Antibody substitutions against a Clostridioides difficile regulator

The target is a putative transcriptional regulator from Clostridioides difficile, or possibly one domain of it. The site lies near the C-terminal end of the sequence, where helices and loops present aromatic, aliphatic and polar groups side by side. All structures and outcomes here come from modelling, and none has been checked by experiment.

Target sequence: MNYNLIKVIFSLFKKKSGYTFTNFLNKVRVEKSKKYILKKNLSILDVAVLIGFNSQNYYSIIFKKFNNFTPIEYKNIYN

Starting antibody Fv: VH: QVQLQESGPGLVKPSETLSLTCTVSGFLDPKYGYHWVRQAPGKGLEWLGVILASGGTGYNTPFTSRLTISVDTSKNQFSLKLSSVTAADTAVYYCARPEDRAFFHWGQGTLVTVSS VL: EIVLTQSPDFQSVTPKEKVTITCRASQSVDDDLHWYQQKPDQSPKLLIKHASELMSGIPSRFSGSGSGTDFTLTINSLEAEDAATYYCQQTEGLPFTFGQGTKLEIK

Numbering runs sequentially along each chain. Each trial is compared with the reference, the best design so far.

Trial 1. Compare the reference with a variant carrying phenylalanine in place of light-chain Leu94 and isoleucine in place of light-chain Phe96: which binds more tightly?

Prediction: The reference, by far. Leu94 rests against target Ile77 and hydrogen-bonds through its backbone to target Tyr78, which Phe96 also contacts. The variant cannot be placed reliably. Both positions stay hydrophobic, so shape probably matters here.

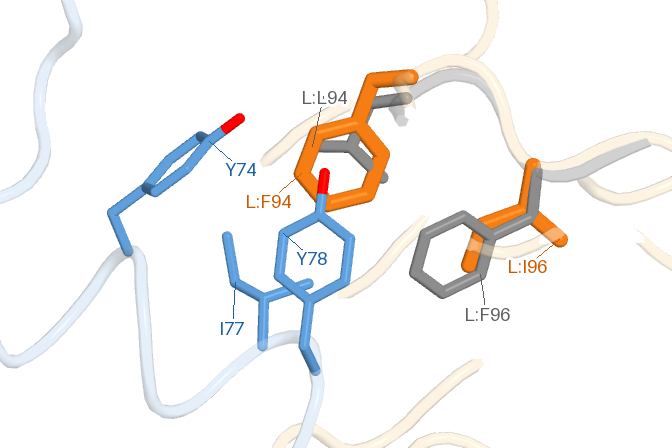
Light-chain Phe94 and Ile96 overlaid on the reference pose near target Ile77 and Tyr78, with old side chains gray, new ones orange and target residues blue. In every panel, a dashed line is a polar contact in that particular model; the text follows the consensus of the predictions, so the two can differ.

Trial 2. Does aspartate in place of heavy-chain His35, with lysine in place of heavy-chain Asp100, sacrifice binding strength?

Prediction: Yes, a great deal. His35 hydrogen-bonds to the backbone of target Ile77, while Asp100 only grazes target Tyr78 and Asn79. No dependable pose emerges. Aspartate may be unable to replace histidine's bond, or the charge reversal at position 100 may be responsible.

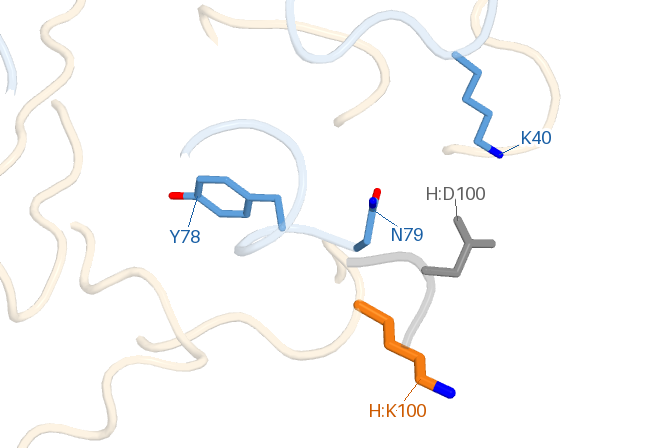
Lysine in place of heavy-chain Asp100, near target Lys40, Tyr78 and Asn79.

Trial 3. Should leucine in place of heavy-chain Gly56, with lysine in place of heavy-chain Arg101, be avoided?

Prediction: Yes, binding drops. Gly56 lightly touches target Asn68 and Phe69, and Arg101 contacts target Leu38 and Tyr78, hydrogen-bonding to their backbones. The new contacts are uncertain, but leucine may crowd its neighbours, and lysine keeps arginine's charge without its broad hydrogen-bonding group.

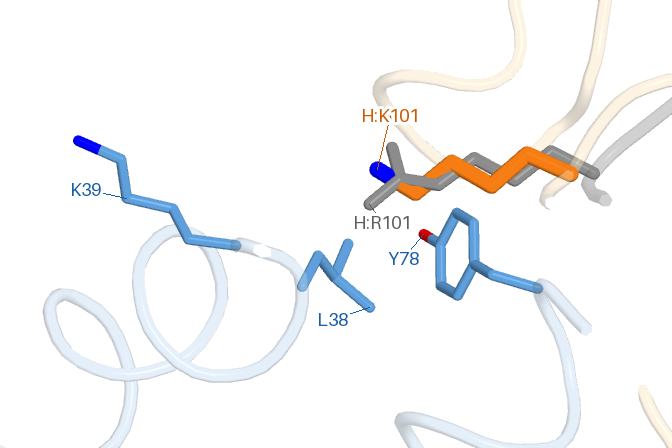
Lysine in place of heavy-chain Arg101, near target Leu38, Lys39 and Tyr78.

Trial 4. Which binds more tightly, the reference or a variant with histidine in place of heavy-chain Gly33 and valine in place of light-chain Leu94?

Prediction: The reference, by a wide margin. Gly33 bonds backbone to backbone with target Asn76, an approach that may leave no room for a ring. Valine may also fall short of target Ile77. Without a trustworthy pose, both explanations remain tentative.

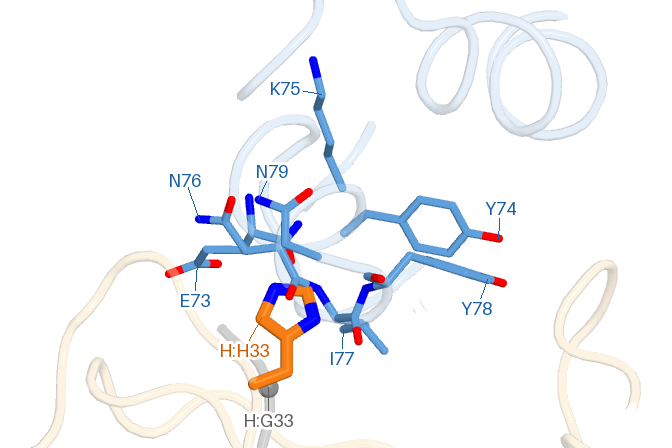
Histidine in place of heavy-chain Gly33, overlaid on the reference pose near target Asn76, Ile77 and Asn79.

Trial 5. Is strength sacrificed with asparagine in place of heavy-chain Lys31, alanine in place of light-chain Thr91 and aspartate in place of light-chain Gly93?

Prediction: Yes, binding weakens. Lys31 bonds to target Asn79 through its backbone, and the light-chain pair only brushes target Tyr78. These contacts do not explain the loss, and the variant's placement is unresolved.

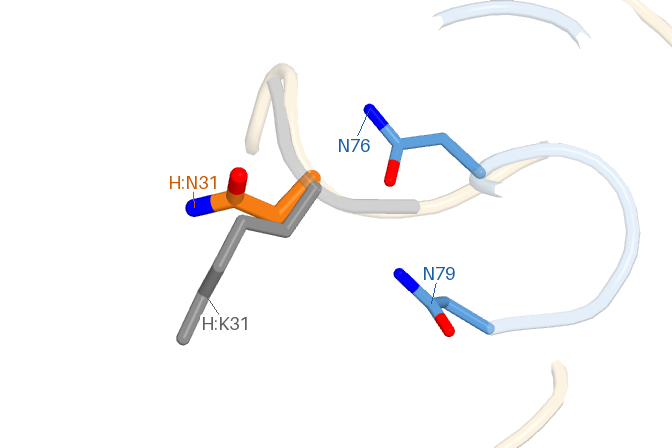
Asparagine in place of heavy-chain Lys31, near target Asn76 and Asn79.

Trial 6. Should leucine in place of heavy-chain Pro98, with tryptophan in place of light-chain Thr91, be avoided?

Prediction: No, it boosts binding. Pro98 lies against target Asn79, whereas Leu98 meets target Tyr78. Trp91 also presses against that tyrosine, which threonine hardly reaches, so the large ring plausibly buries more surface. Light-chain Asp30 and Asp32 gain salt bridges to target Lys39, while light-chain Leu94 loses its backbone bond. Neither substitution can be credited alone, and both enter the reference.

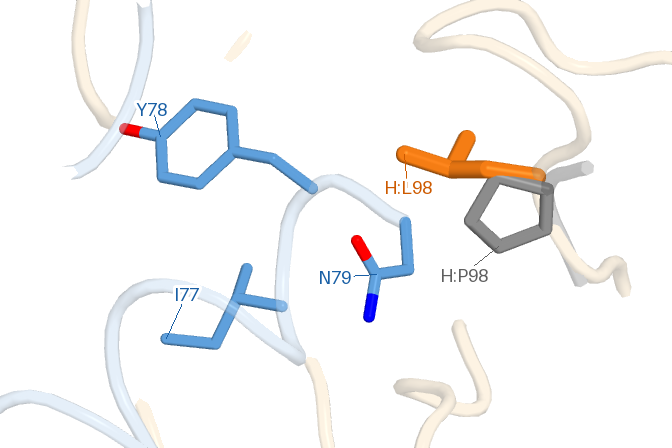
Leucine in place of heavy-chain Pro98, near target Ile77, Tyr78 and Asn79.

Trial 7. Compare the reference with a heavy-chain variant carrying valine in place of Leu52, alanine in place of Thr57 and proline in place of Leu98: which binds more tightly?

Prediction: The variant, which becomes the reference. Leu52 spans target Phe69, Glu73, Asn76 and Ile77, while Val52 rests on Glu73. Position 57 stays peripheral, and the restored Pro98 only skims target Asn79. Heavy-chain Gly33 and Arg101 lose hydrogen bonds, but heavy-chain Gly56 now bonds to target Glu73, and light-chain Trp91 to the backbone of target Tyr78. Smaller side chains may let the loop settle closer to Glu73.

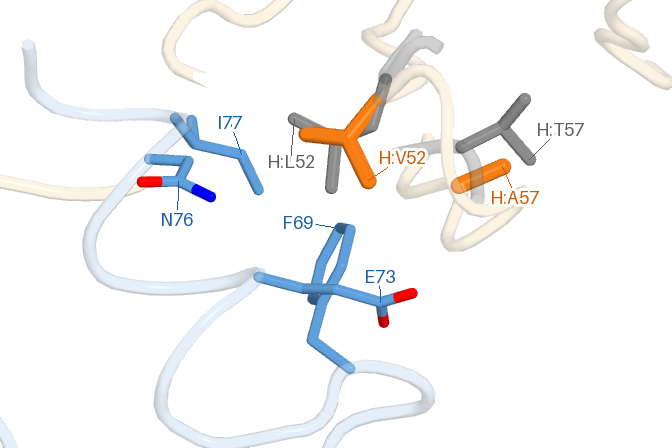
Valine and alanine in place of heavy-chain Leu52 and Thr57, near target Phe69, Glu73 and Ile77.

Trial 8. Do arginine in place of heavy-chain Gly55, threonine in place of heavy-chain Gly58 and tryptophan in place of light-chain Gly93 cost binding strength?

Prediction: Yes, heavily. The glycines make only glancing contact with target Glu73, Phe69 and Tyr78, respectively. The variant has no reliable pose, but glycine may supply clearance or backbone turns that larger residues cannot.

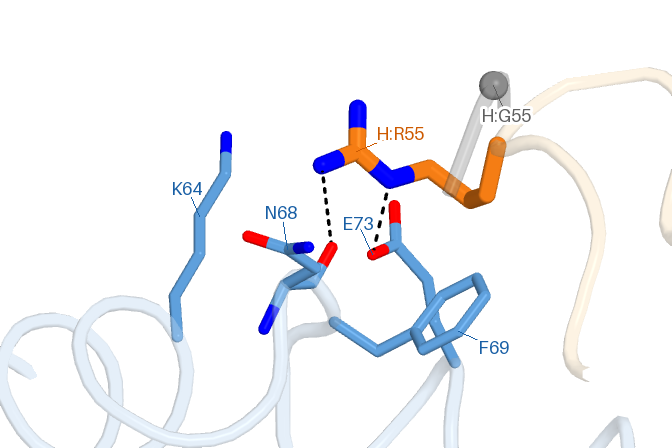
Arginine in place of heavy-chain Gly55, near target Lys64, Phe69 and Glu73.

Trial 9. Should one avoid combining histidine in place of heavy-chain Tyr32, arginine in place of heavy-chain Ser54 and aspartate in place of light-chain Gly93?

Prediction: Yes, binding falls sharply. His32 keeps contact with target Asn79 and adds a bond to its backbone, and Asp93 stays marginal. Despite its complementary charge, Arg54 loses serine's hydrogen bond to target Glu73, and heavy-chain Gly56 loses its bond there too. Releasing this glutamate is a likely cause.

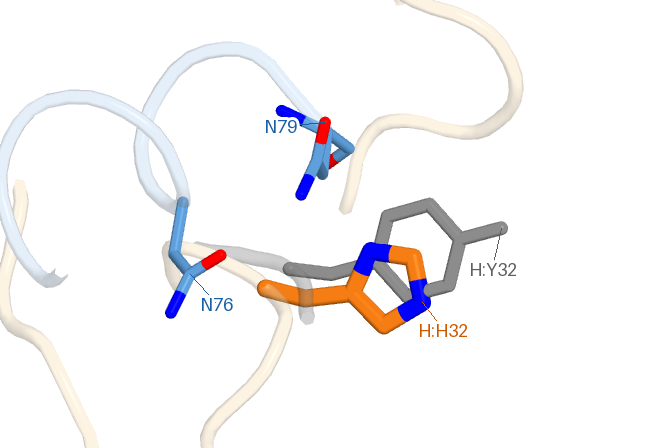
Histidine in place of heavy-chain Tyr32, near target Asn76 and Asn79.

Trial 10. Which holds the target more tightly, the reference or a variant with aspartate in place of heavy-chain Tyr32, arginine in place of light-chain Trp91 and tyrosine in place of light-chain Leu94?

Prediction: The reference, by far. Asp32 gives up the packing against target Asn79. Arg91 trades contact with target Tyr78 for bonds to the neighbouring backbone, and the side chain at 94 shifts from Tyr78 to target Phe69 and Ile77. The new contacts apparently cannot repay the lost packing.

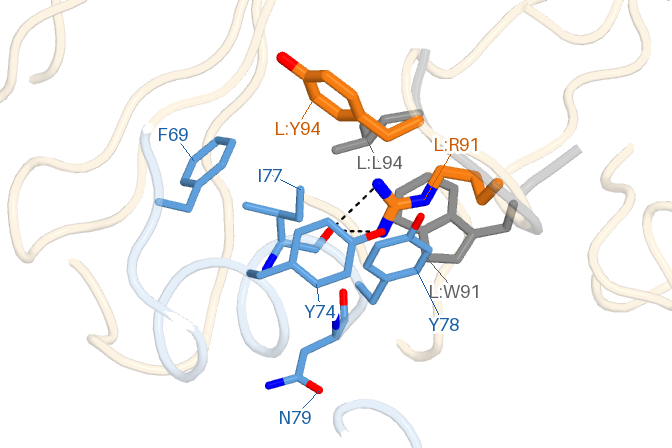
Tyrosine and arginine in place of light-chain Leu94 and Trp91, near target Phe69, Ile77 and Tyr78.

Trial 11. Does serine in place of heavy-chain Gly56, with alanine in place of light-chain Glu92, sacrifice binding strength?

Prediction: No, strength improves. Gly56 offers only a backbone bond to target Glu73, whereas Ser56 bonds to target Lys64 and Glu73 and nestles against target Phe69, as heavy-chain Val52 now does. Position 92 scarcely meets target Tyr78 in either form. The small hydroxyl, able to donate and accept hydrogen bonds, is a plausible contributor, though it is not tested alone. Both substitutions are carried forward.

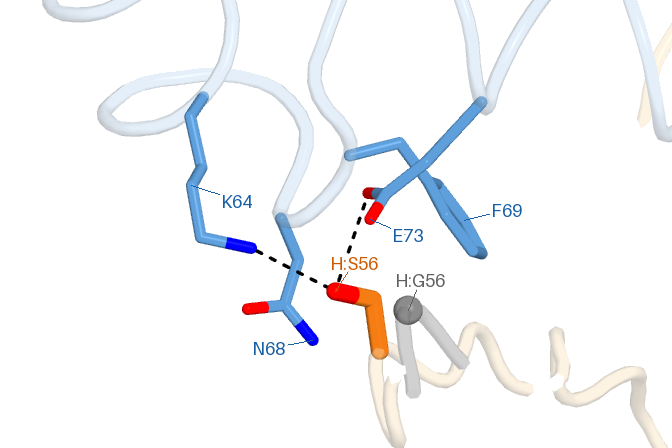
Serine in place of heavy-chain Gly56, near target Lys64, Phe69 and Glu73.

Trial 12. Should tryptophan in place of heavy-chain Gly58, with lysine in place of light-chain Phe96, be avoided?

Prediction: Yes, binding drops steeply. Phe96 covers target Ile77 and Tyr78, and Gly58 sits at the edge of target Phe69. The variant's pose is uncertain, but lysine would bring charge into a hydrophobic contact, and tryptophan may not fit.

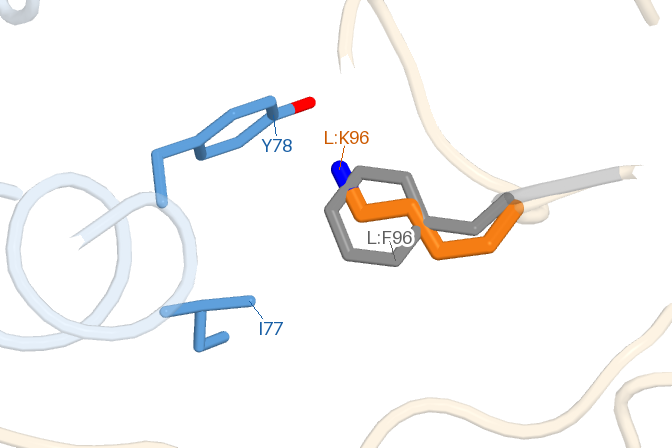
Lysine in place of light-chain Phe96, overlaid on the reference pose near target Ile77 and Tyr78.

Trial 13. Compare the reference with a heavy-chain variant carrying arginine in place of Tyr32 and threonine in place of Ser54: which binds more tightly?

Prediction: The reference does. Arg32 still contacts target Asn79, and Thr54 still bonds to target Glu73. Heavy-chain Gly33 and His35 gain hydrogen bonds, but heavy-chain Val52 leaves target Ile77, heavy-chain Arg101 leaves Asn79, and light-chain Leu94 loses its bond to target Tyr78. The cost may therefore be indirect.

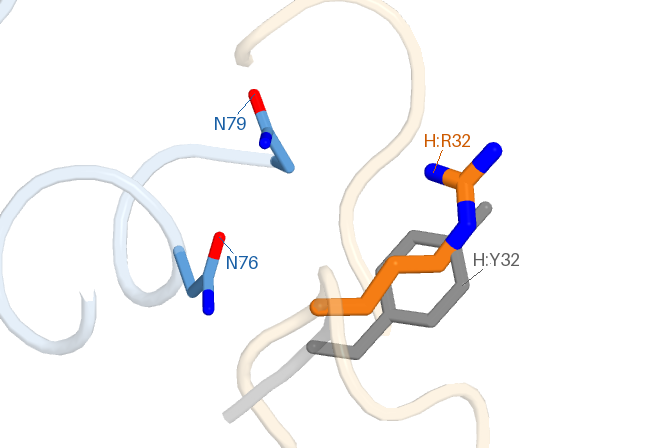
Arginine in place of heavy-chain Tyr32, near target Asn76 and Asn79.

Trial 14. Is strength sacrificed with asparagine in place of heavy-chain Ser54 and phenylalanine in place of light-chain Leu94?

Prediction: Yes, severely. Asn54 keeps the bond to target Glu73. Phe94 keeps its backbone bond but moves its packing from target Tyr78 to Ile77, and heavy-chain Val52 parts from target Phe69. Uncovering Tyr78 may contribute, although these shifts hardly explain so large a loss.

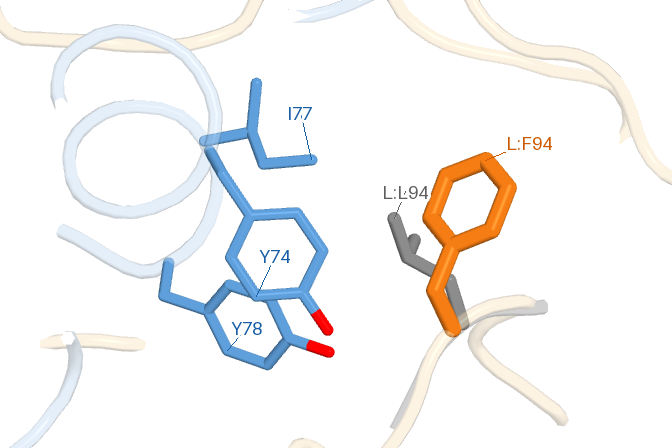
Phenylalanine in place of light-chain Leu94, near target Tyr74, Ile77 and Tyr78.

Trial 15. Should serine in place of heavy-chain Val52, with isoleucine in place of heavy-chain Ala57, be avoided?

Prediction: Yes, binding is much weaker. Val52 fits against target Phe69, Glu73 and Ile77, while Ala57 just reaches target Asn68 and Phe69. The variant cannot be positioned with confidence. Serine probably forfeits hydrophobic contact, and isoleucine may crowd the loop.

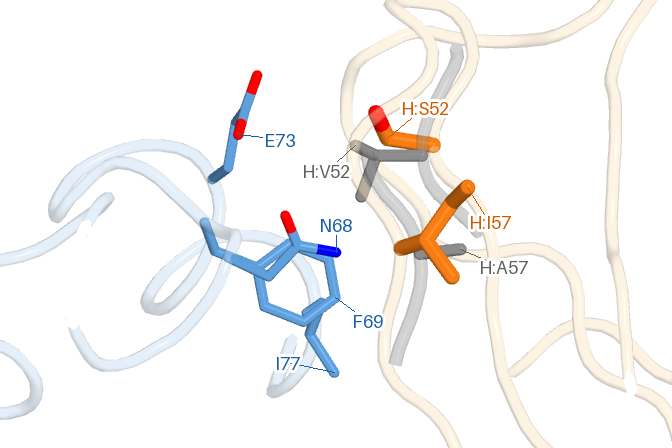
Heavy-chain Ser52 and Ile57 overlaid on the reference pose near target Phe69, Glu73 and Ile77.

The best design overall comes from trial 11 and is predicted to bind far better than the start, with moderate confidence in its modelled interface. It differs by heavy-chain Val52, Ser56 and Ala57 and light-chain Trp91 and Ala92.

Final sequence: VH: QVQLQESGPGLVKPSETLSLTCTVSGFLDPKYGYHWVRQAPGKGLEWLGVIVASGSAGYNTPFTSRLTISVDTSKNQFSLKLSSVTAADTAVYYCARPEDRAFFHWGQGTLVTVSS VL: EIVLTQSPDFQSVTPKEKVTITCRASQSVDDDLHWYQQKPDQSPKLLIKHASELMSGIPSRFSGSGSGTDFTLTINSLEAEDAATYYCQQWAGLPFTFGQGTKLEIK

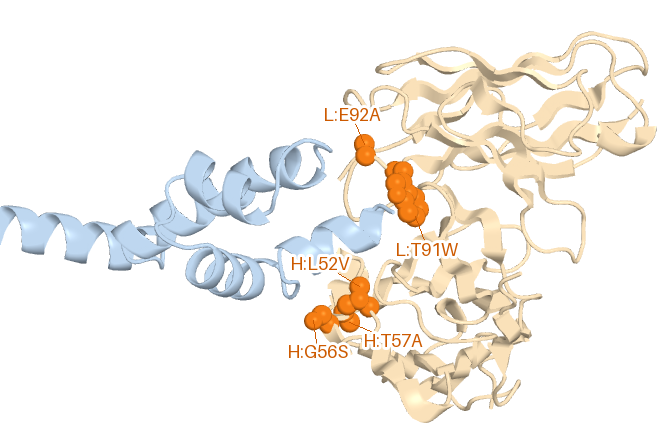
The whole final complex, with the target pale blue, the binder pale orange and side chains that differ from the start as orange spheres.

The predictions favor a hydrophobic surround for target Tyr78, formed by light-chain Trp91, Leu94 and Phe96. Target Ile77 suits compact aliphatic partners, heavy-chain Val50 and Val52. Target Glu73 suits small hydroxyl side chains, heavy-chain Ser54 and Ser56, the latter also reaching target Lys64 and Phe69. Heavy-chain Tyr32, Pro98 and Arg101 enclose target Asn79, while the backbones of heavy-chain Pro30 and Lys31 bond to target Asn76 and Asn79.

Because the substitutions come in groups, warnings about single positions are inferences. With that limit, the predictions favor keeping charge out of light-chain 91 and 96, retaining leucine at light-chain 94 and serine at heavy-chain 54, and avoiding bulk in place of heavy-chain Gly33, Gly55 and Gly58 or light-chain Gly93.